The starting design was an antibody Fv set against a PhnB-like domain-containing protein, mostly along its helices and loops.

Target sequence: MSGKIITAEFTLNGQKFLALDGGPYFHFNEAISMTLECENQQEIDYYWEKLSHVKEAEQCGWVKDQFGLSWQIVPHNMAELLQTEAQMKALMKMKKIVIRELENAGK

Starting design: VH: QVQLQQSGPRLVRPSQTLSLTCAISGDSITKFPFLSSWIRQSPSRGLEWLGRTYGSSSGRNEYAVSVKSRITVNPDTSRNQFTLQLNSVTPEDTALYYCAREFIYLDIFGQFYWGQGTLVTVSS VL: QSALTQPASVSGSPGQSITISCTGTSSDIGGYNYVTWYQQHPDKAPKVLLYYVNYKGSGVSSRFSGSKSGNTASLTISGLQAEDQADYHCSSVASDGRTVFGGGTKLTVL

The two are predicted to dock like this:
């Protein structure tokens, strides 16, 4: 008997998910990610600390958790913070998004 | 500071393969959400996008219809560079070739970093 | 053949406003906001002037603005200056993920 399917159910932000343990043969990649829209810097900092597990994957608001799932931890108004090339280039240098730095780059 | 440095031959004979290299400094080729692309420019055709690589292990690439049967764009993560290979060239492939780094975040897209350009002549 | 249509040339006198058009289809300019404008001076690589229709590139004057309506994007340069003499290119991303460029427009400042 090859392949033992192990499943777990969990809820995140009111949405139910079914996790499937496919063993070591399958890996997440960055083509699929979850987005967390945060109200303020404190919420960004909170989720960054709780979710980031792979230090090398930290870039532009992206983290990879302990299961290899990618997350984008962004302010809810991110599009408004990227209206200039200076803001885009500031984002390009960030790991965790710092809202004030994007606001200042726009001035 | 991100910089793109191009290298490769400036003269290629018809029917041969044009190969160009773009080395990236100040950034990683695998840094998501950056993409890497090749564009060429000629007086008769203007700017032509040739293709892009996502630089990830997925190996996803997109190519212009006009060259899709002859082109390969390859990332080289160990050297932090990416290459253009264009097979079976003709004099119509004579152009100024640019590499570029593209950035996409949400639905916002731009090609903010360009190499210096390499003029490639295809002739006997 | 370019996928987007631009006039081959436009001209204007210092102080005037000029507009350069870039016409595509519902599968590119009409369907998405990926419109990018590039300024290119002789012997230089293109430089991003505007992106996302009207977002500003580095050091770009407020004299440059972009818009779109239907399948046509427009670059407007107000208060035309001699240093604005250059080639101007537009691009977009089509629904199949491919980037498409216009044929380019030579702007002459009289």
């Amino acid at each position: 008997m090859s392949g033992k399917i192990i499943t777990a159910e969990f809820t995140l932000n009111g949405q139910k998910f079914l996790a499937l343990d496919g063993g070591p043969y399958f890996h997440f990649n960055e083509a699929i990610s979850m987005t967390l829209e945060c109200e303020n810097q404190q919420e960004i900092d909170y989720y960054w600390e709780k979710l980031s597990h792979v230090k090398e994957a930290e870039q532009c608001g992206w983290v990879k958790d302990q299961f290899g799932l990618s997350w984008q931890i962004v302010p809810h108004n991110m599009a408004e913070l990227l209206q200039t090339e200076a803001q885009m280039k500031a984002l390009m240098k960030m790991k965790k998004i710092v809202i004030r730095e994007l606001e200042n780059a726009g001035k | 500071q991100v910089q793109l440095q191009q290298s490769g031959p400036r003269l290629v004979r018809p029917s041969q393969t044009l190969s160009l290299t773009c080395a990236i400094s100040g950034d990683s080729i695998t840094k998501f959400p950056f993409l890497s692309s090749w564009i060429r420019q000629s007086p008769s055709r203007g700017l032509e996008w040739l293709g892009r690589t996502y630089g990830s292990s997925s190996g996803r690439n997109e190519y212009a219809v006009s060259v899709k049967s002859r082109i390969t764009v390859n990332p080289d993560t160990s050297r932090n560079q990416f290459t253009l290979q264009l097979n079976s060239v003709t004099p119509e492939d004579t152009a100024l070739y640019y590499c570029a780094r593209e950035f996409i975040y949400l639905d916002i897209f731009g090609q903010f970093y360009w190499g210096q350009g390499t003029l490639v002549t295809v002739s006997s | 053949q370019s996928a987007l249509t631009q006039p081959a040339s436009v001209s204007g006198s210092p102080g005037q406003s000029i507009t350069i058009s870039c016409t595509g289809t519902s599968s590119d300019i009409g369907g998405y906001n990926y419109v990018t404008w590039y300024q290119q001076h002789p012997d230089k690589a293109p430089k991003v002037l505007l992106y996302y229709v009207n977002y500003k590139g580095s050091g770009v004057s407020s004299r440059f603005s972009g818009s779109k309506s239907g399948n046509t994007a427009s670059l407007t340069i107000s208060g035309l200056q001699a240093e604005d003499q250059a080639d101007y290119h537009c691009s977009s991303v089509a629904s199949d993920g491919r980037t498409v460029f216009g044929g380019g427009t030579k702007l002459t400042v009289l």

Heavy-chain CDR-H3 covered a hydrophobic patch including target M78, L82, M88, L91 and M92, while CDR-H1 reached target Q59, C60 and W62. The light chain hydrogen-bonded along the target stretch from L82 to E85. Residues are numbered sequentially along each chain, not by an antibody scheme. All structures and binding effects here were computed, not measured.

The first variant carried light-chain S58Y, replacing a CDR-L2 serine that hydrogen-bonded to target E85 through both backbone and side chain. Upon this substitution, the modelled complex formed far less readily than with the starting design. No reliable pose emerged, but tyrosine may have been too large to reproduce serine's close polar fit.

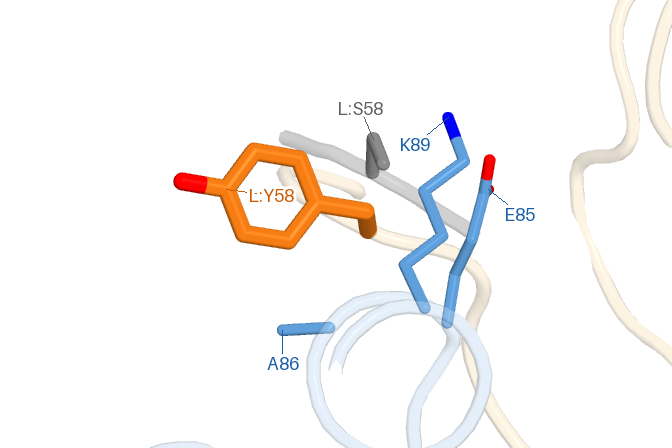
Light-chain S58Y overlaid on the earlier pose, with the old side chain gray, the new one orange, and target E85, A86 and K89 blue. The close-ups each come from a single predicted structure, whose polar contacts are dashed; the text follows the consensus of the predictions, so the two can differ.

Heavy-chain Y105M changed a CDR-H3 tyrosine that hydrogen-bonded to the target C60 backbone and pressed against C60, V74, M78 and L91. It seemed to hurt predicted binding badly. The variant could not be placed with confidence. Methionine is hydrophobic but offers neither a broad ring nor a hydroxyl, and either loss could have mattered.

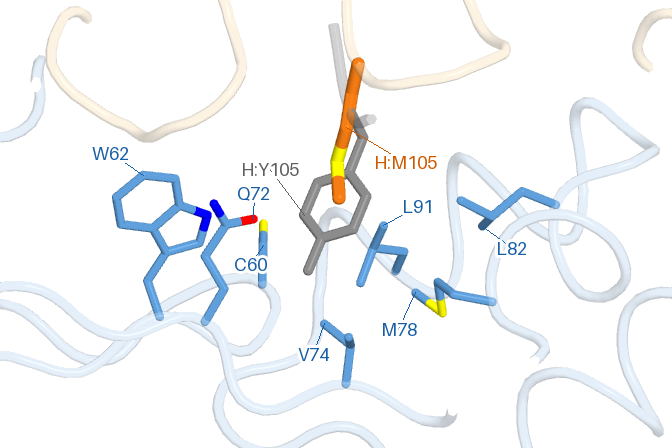
Heavy-chain Y105M overlaid on the earlier pose, among target residues including C60, V74, M78 and L91.

Heavy-chain F112K put lysine in place of a CDR-H3 ring resting on target E85, M88 and M92. Our calculations indicated that it disfavored complex formation. The pose was uncertain, though a charge probably sat poorly against two methionines.

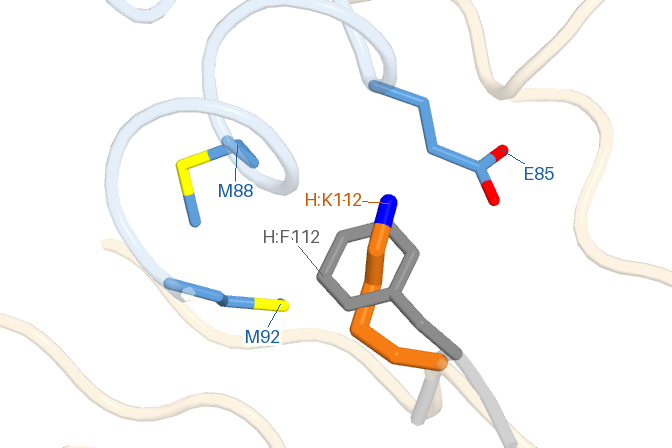
Heavy-chain F112K overlaid on the earlier pose, beside target E85, M88 and M92.

Light-chain Y55R replaced a CDR-L2 tyrosine lying against target L82 and Q83. It seemed to diminish predicted affinity sharply. With no dependable structure to inspect, one guess is that flexible, charged arginine covered the leucine less well than a flat ring.

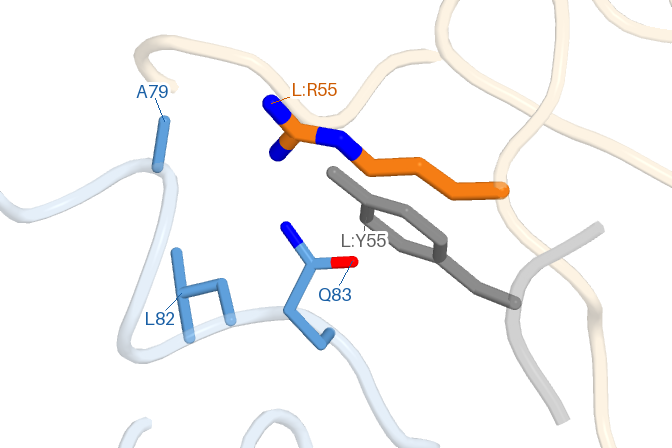
Light-chain Y55R with target A79, L82 and Q83.

Heavy-chain F112H exchanged the phenylalanine on target E85, M88 and M92 for a smaller, more polar ring. With histidine there, the complex was predicted to form less readily. Its geometry was unresolved, but the result suggested that this site needed hydrophobicity, beyond just a ring.

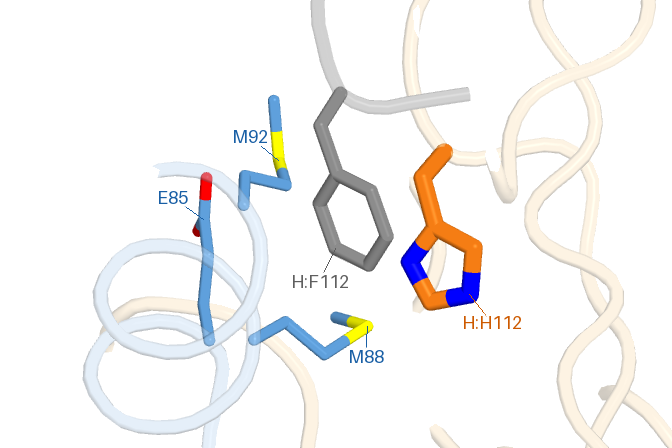
Heavy-chain F112H with target E85, M88 and M92.

Heavy-chain P33L, still on the starting design, altered a CDR-H1 proline that touched only target C60. It appeared to help predicted binding, and this variant became the current lead. Leucine reached target W62 as well as C60, and that extra nonpolar contact may explain the gain. Nearby, heavy-chain Y105 traded target V74 for L82, heavy-chain F32 lost its backbone hydrogen bond to target Q59, and heavy-chain L106 left target M78.

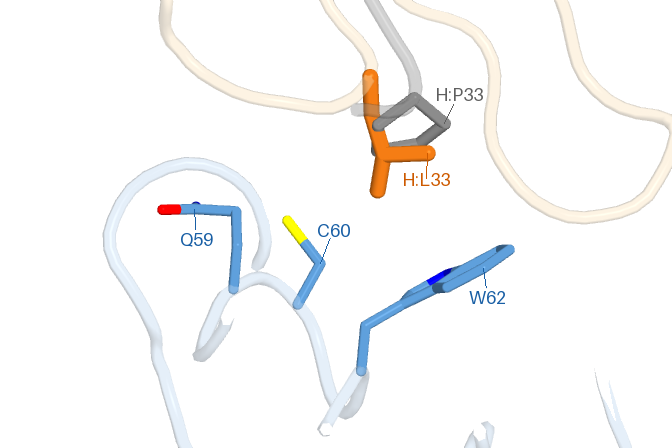
Heavy-chain P33L with target Q59, C60 and W62.

Light-chain T99W enlarged a CDR-L3 residue that had no lasting contact with the target. The calculations indicated that it favored complex formation, so it joined P33L in the current lead. Tryptophan made no consistent contact either. Heavy-chain L106 regained target M78 and light-chain S58 lost its side-chain hydrogen bond to target E85, but these shifts did not clearly explain the improvement.

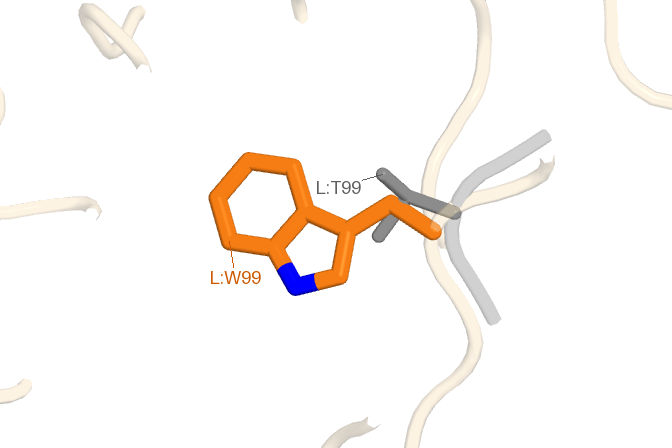
Light-chain T99W, with no target residue near enough to draw.

Heavy-chain G110V added a side chain at a CDR-H3 position with no persistent target contact. It seemed to enhance predicted affinity and was also carried forward. Valine only grazed target M88, and heavy-chain L106 slipped off target M78 again. The contacts explained little, though replacing flexible glycine may have steadied the loop.

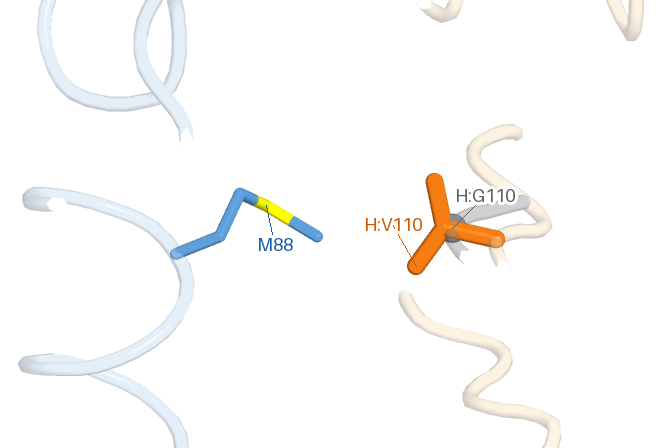
Heavy-chain G110V with target M88.

Heavy-chain F112D replaced a ring that, in the current lead, lay across target E85, M88, K89 and M92. Upon this change, the modelled complex formed much less readily. Aspartate kept only M92, while heavy-chain Y113 lost target K89 and light-chain Y51 lost its contacts with target L82 and T84. As with lysine and histidine, the likely cost was lost hydrophobic packing, perhaps compounded here by repulsion from target E85.

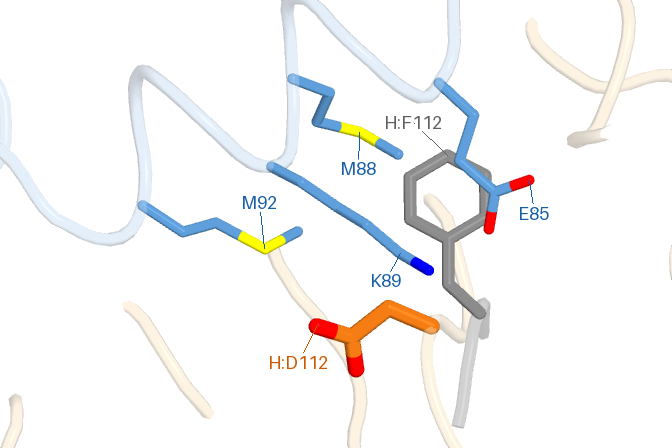
Heavy-chain F112D with target E85, M88, K89 and M92.

Heavy-chain Y113K swapped the neighboring tyrosine, which leaned on target K89. In the prediction, it hurt binding severely. The new lysine found no stable partner, plausibly because the two positive charges repelled. Heavy-chain L106 and V110 picked up contacts, but heavy-chain F112 came away from target E85 and M88, and light-chain Y51 lost its hydrogen bond to target L82.

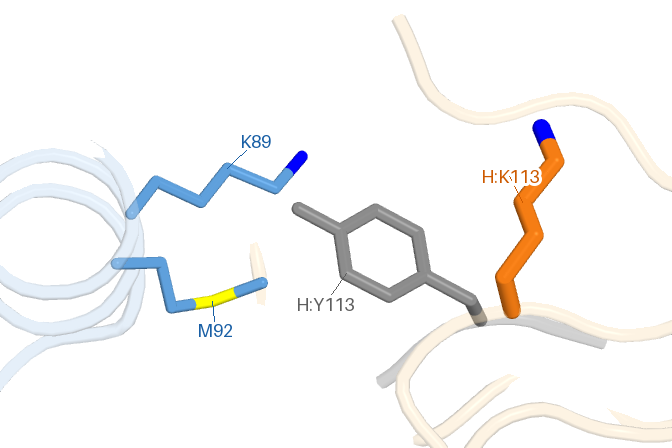
Heavy-chain Y113K with target K89 and M92.

Light-chain K56Y changed a CDR-L2 residue whose backbone hydrogen-bonded to the backbones of target Q83 and E85. Our calculations indicated that it was roughly neutral toward complex formation, and it was not kept. Both bonds survived, as might be expected of interactions that use no side chain.

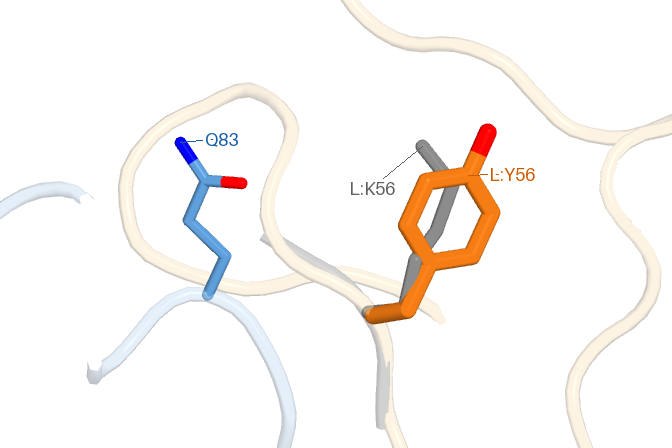
Light-chain K56Y with target Q83.

Heavy-chain Y113D put an acid where tyrosine met target K89. It seemed to leave predicted affinity about intact, and the current lead stayed unchanged. Aspartate formed a salt bridge with K89, while heavy-chain F32 and L33 gained contacts with target Q59, and heavy-chain L106 with target M78. Charge pairing probably compensated for the missing ring in a way lysine could not.

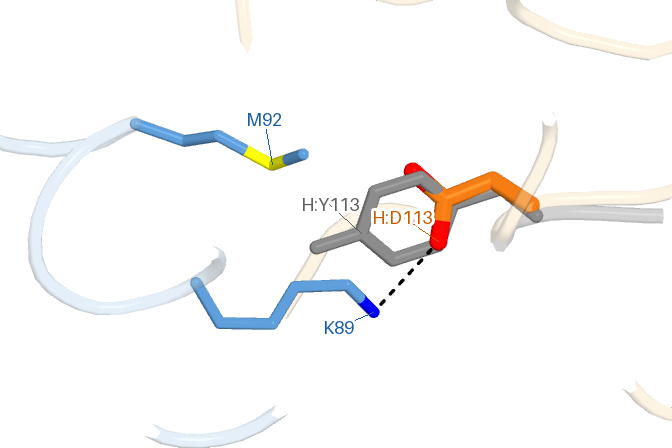
Heavy-chain Y113D with target K89 and M92.

Heavy-chain L33I replaced the leucine touching target C60 and W62 with its isomer. With isoleucine, the complex was computed to form less readily. The side chain held C60 but lost W62, although heavy-chain L106 recovered target M78. Proline had also missed W62, suggesting that leucine's advantage lay in reaching it.

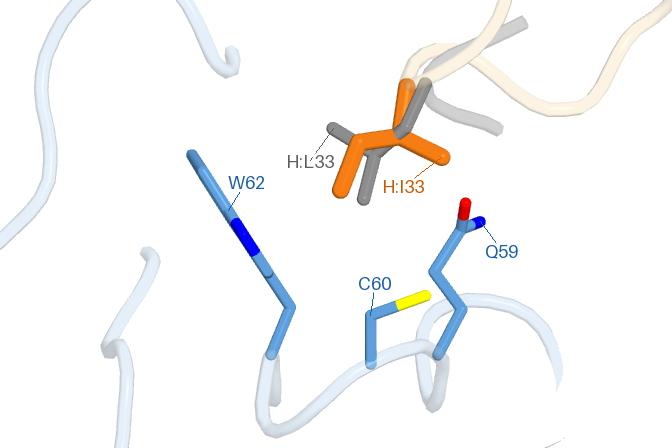
Heavy-chain L33I with target Q59, C60 and W62.

Light-chain G57T gave a side chain to a CDR-L2 glycine that just brushed target E85. It appeared to hurt predicted binding greatly. Threonine settled against E85 and heavy-chain L106 met target M78, but light-chain K56 lost both backbone hydrogen bonds and light-chain S58 stopped packing against target E85. Glycine probably allowed a loop shape that branched threonine could not adopt.

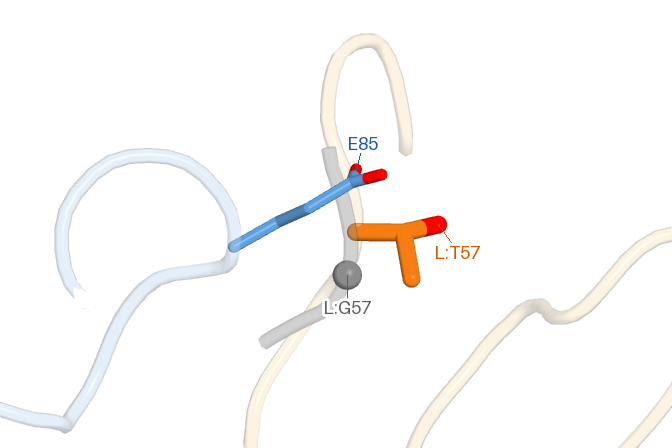
Light-chain G57T with target E85.

The best design overall combined heavy-chain P33L and G110V with light-chain T99W. It was predicted to bind far better than the start, with a confidently modelled interface.

Final design: VH: QVQLQQSGPRLVRPSQTLSLTCAISGDSITKFLFLSSWIRQSPSRGLEWLGRTYGSSSGRNEYAVSVKSRITVNPDTSRNQFTLQLNSVTPEDTALYYCAREFIYLDIFVQFYWGQGTLVTVSS VL: QSALTQPASVSGSPGQSITISCTGTSSDIGGYNYVTWYQQHPDKAPKVLLYYVNYKGSGVSSRFSGSKSGNTASLTISGLQAEDQADYHCSSVASDGRWVFGGGTKLTVL

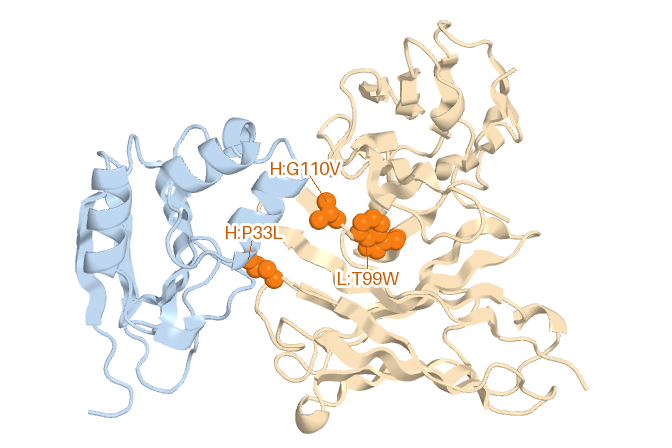
The whole final complex, with the target pale blue, the binder pale orange, and side chains that differ from the start as orange spheres.

For this target, the predictions favored hydrophobic cover over the methionine-rich patch, with tyrosine at heavy-chain 105 and phenylalanine at 112. Heavy-chain F103 and I108 shared that surface, and light-chain Y51 bonded to the adjoining target backbone, but none of these was varied. Leucine suited heavy-chain 33, where it reached target W62. Valine at heavy-chain 110 and tryptophan at light-chain 99 helped despite little or no direct contact.

Along target L82 to E85, the predictions favored keeping light-chain Y55, G57 and S58 and the backbone bonds of position 56, which accepted lysine or tyrosine. Facing target K89, heavy-chain 113 accepted tyrosine or aspartate. The changes to avoid were a positive charge there, polar or charged residues at heavy-chain 112, loss of the tyrosines at heavy-chain 105 and light-chain 55, and added bulk at light-chain 57 or 58.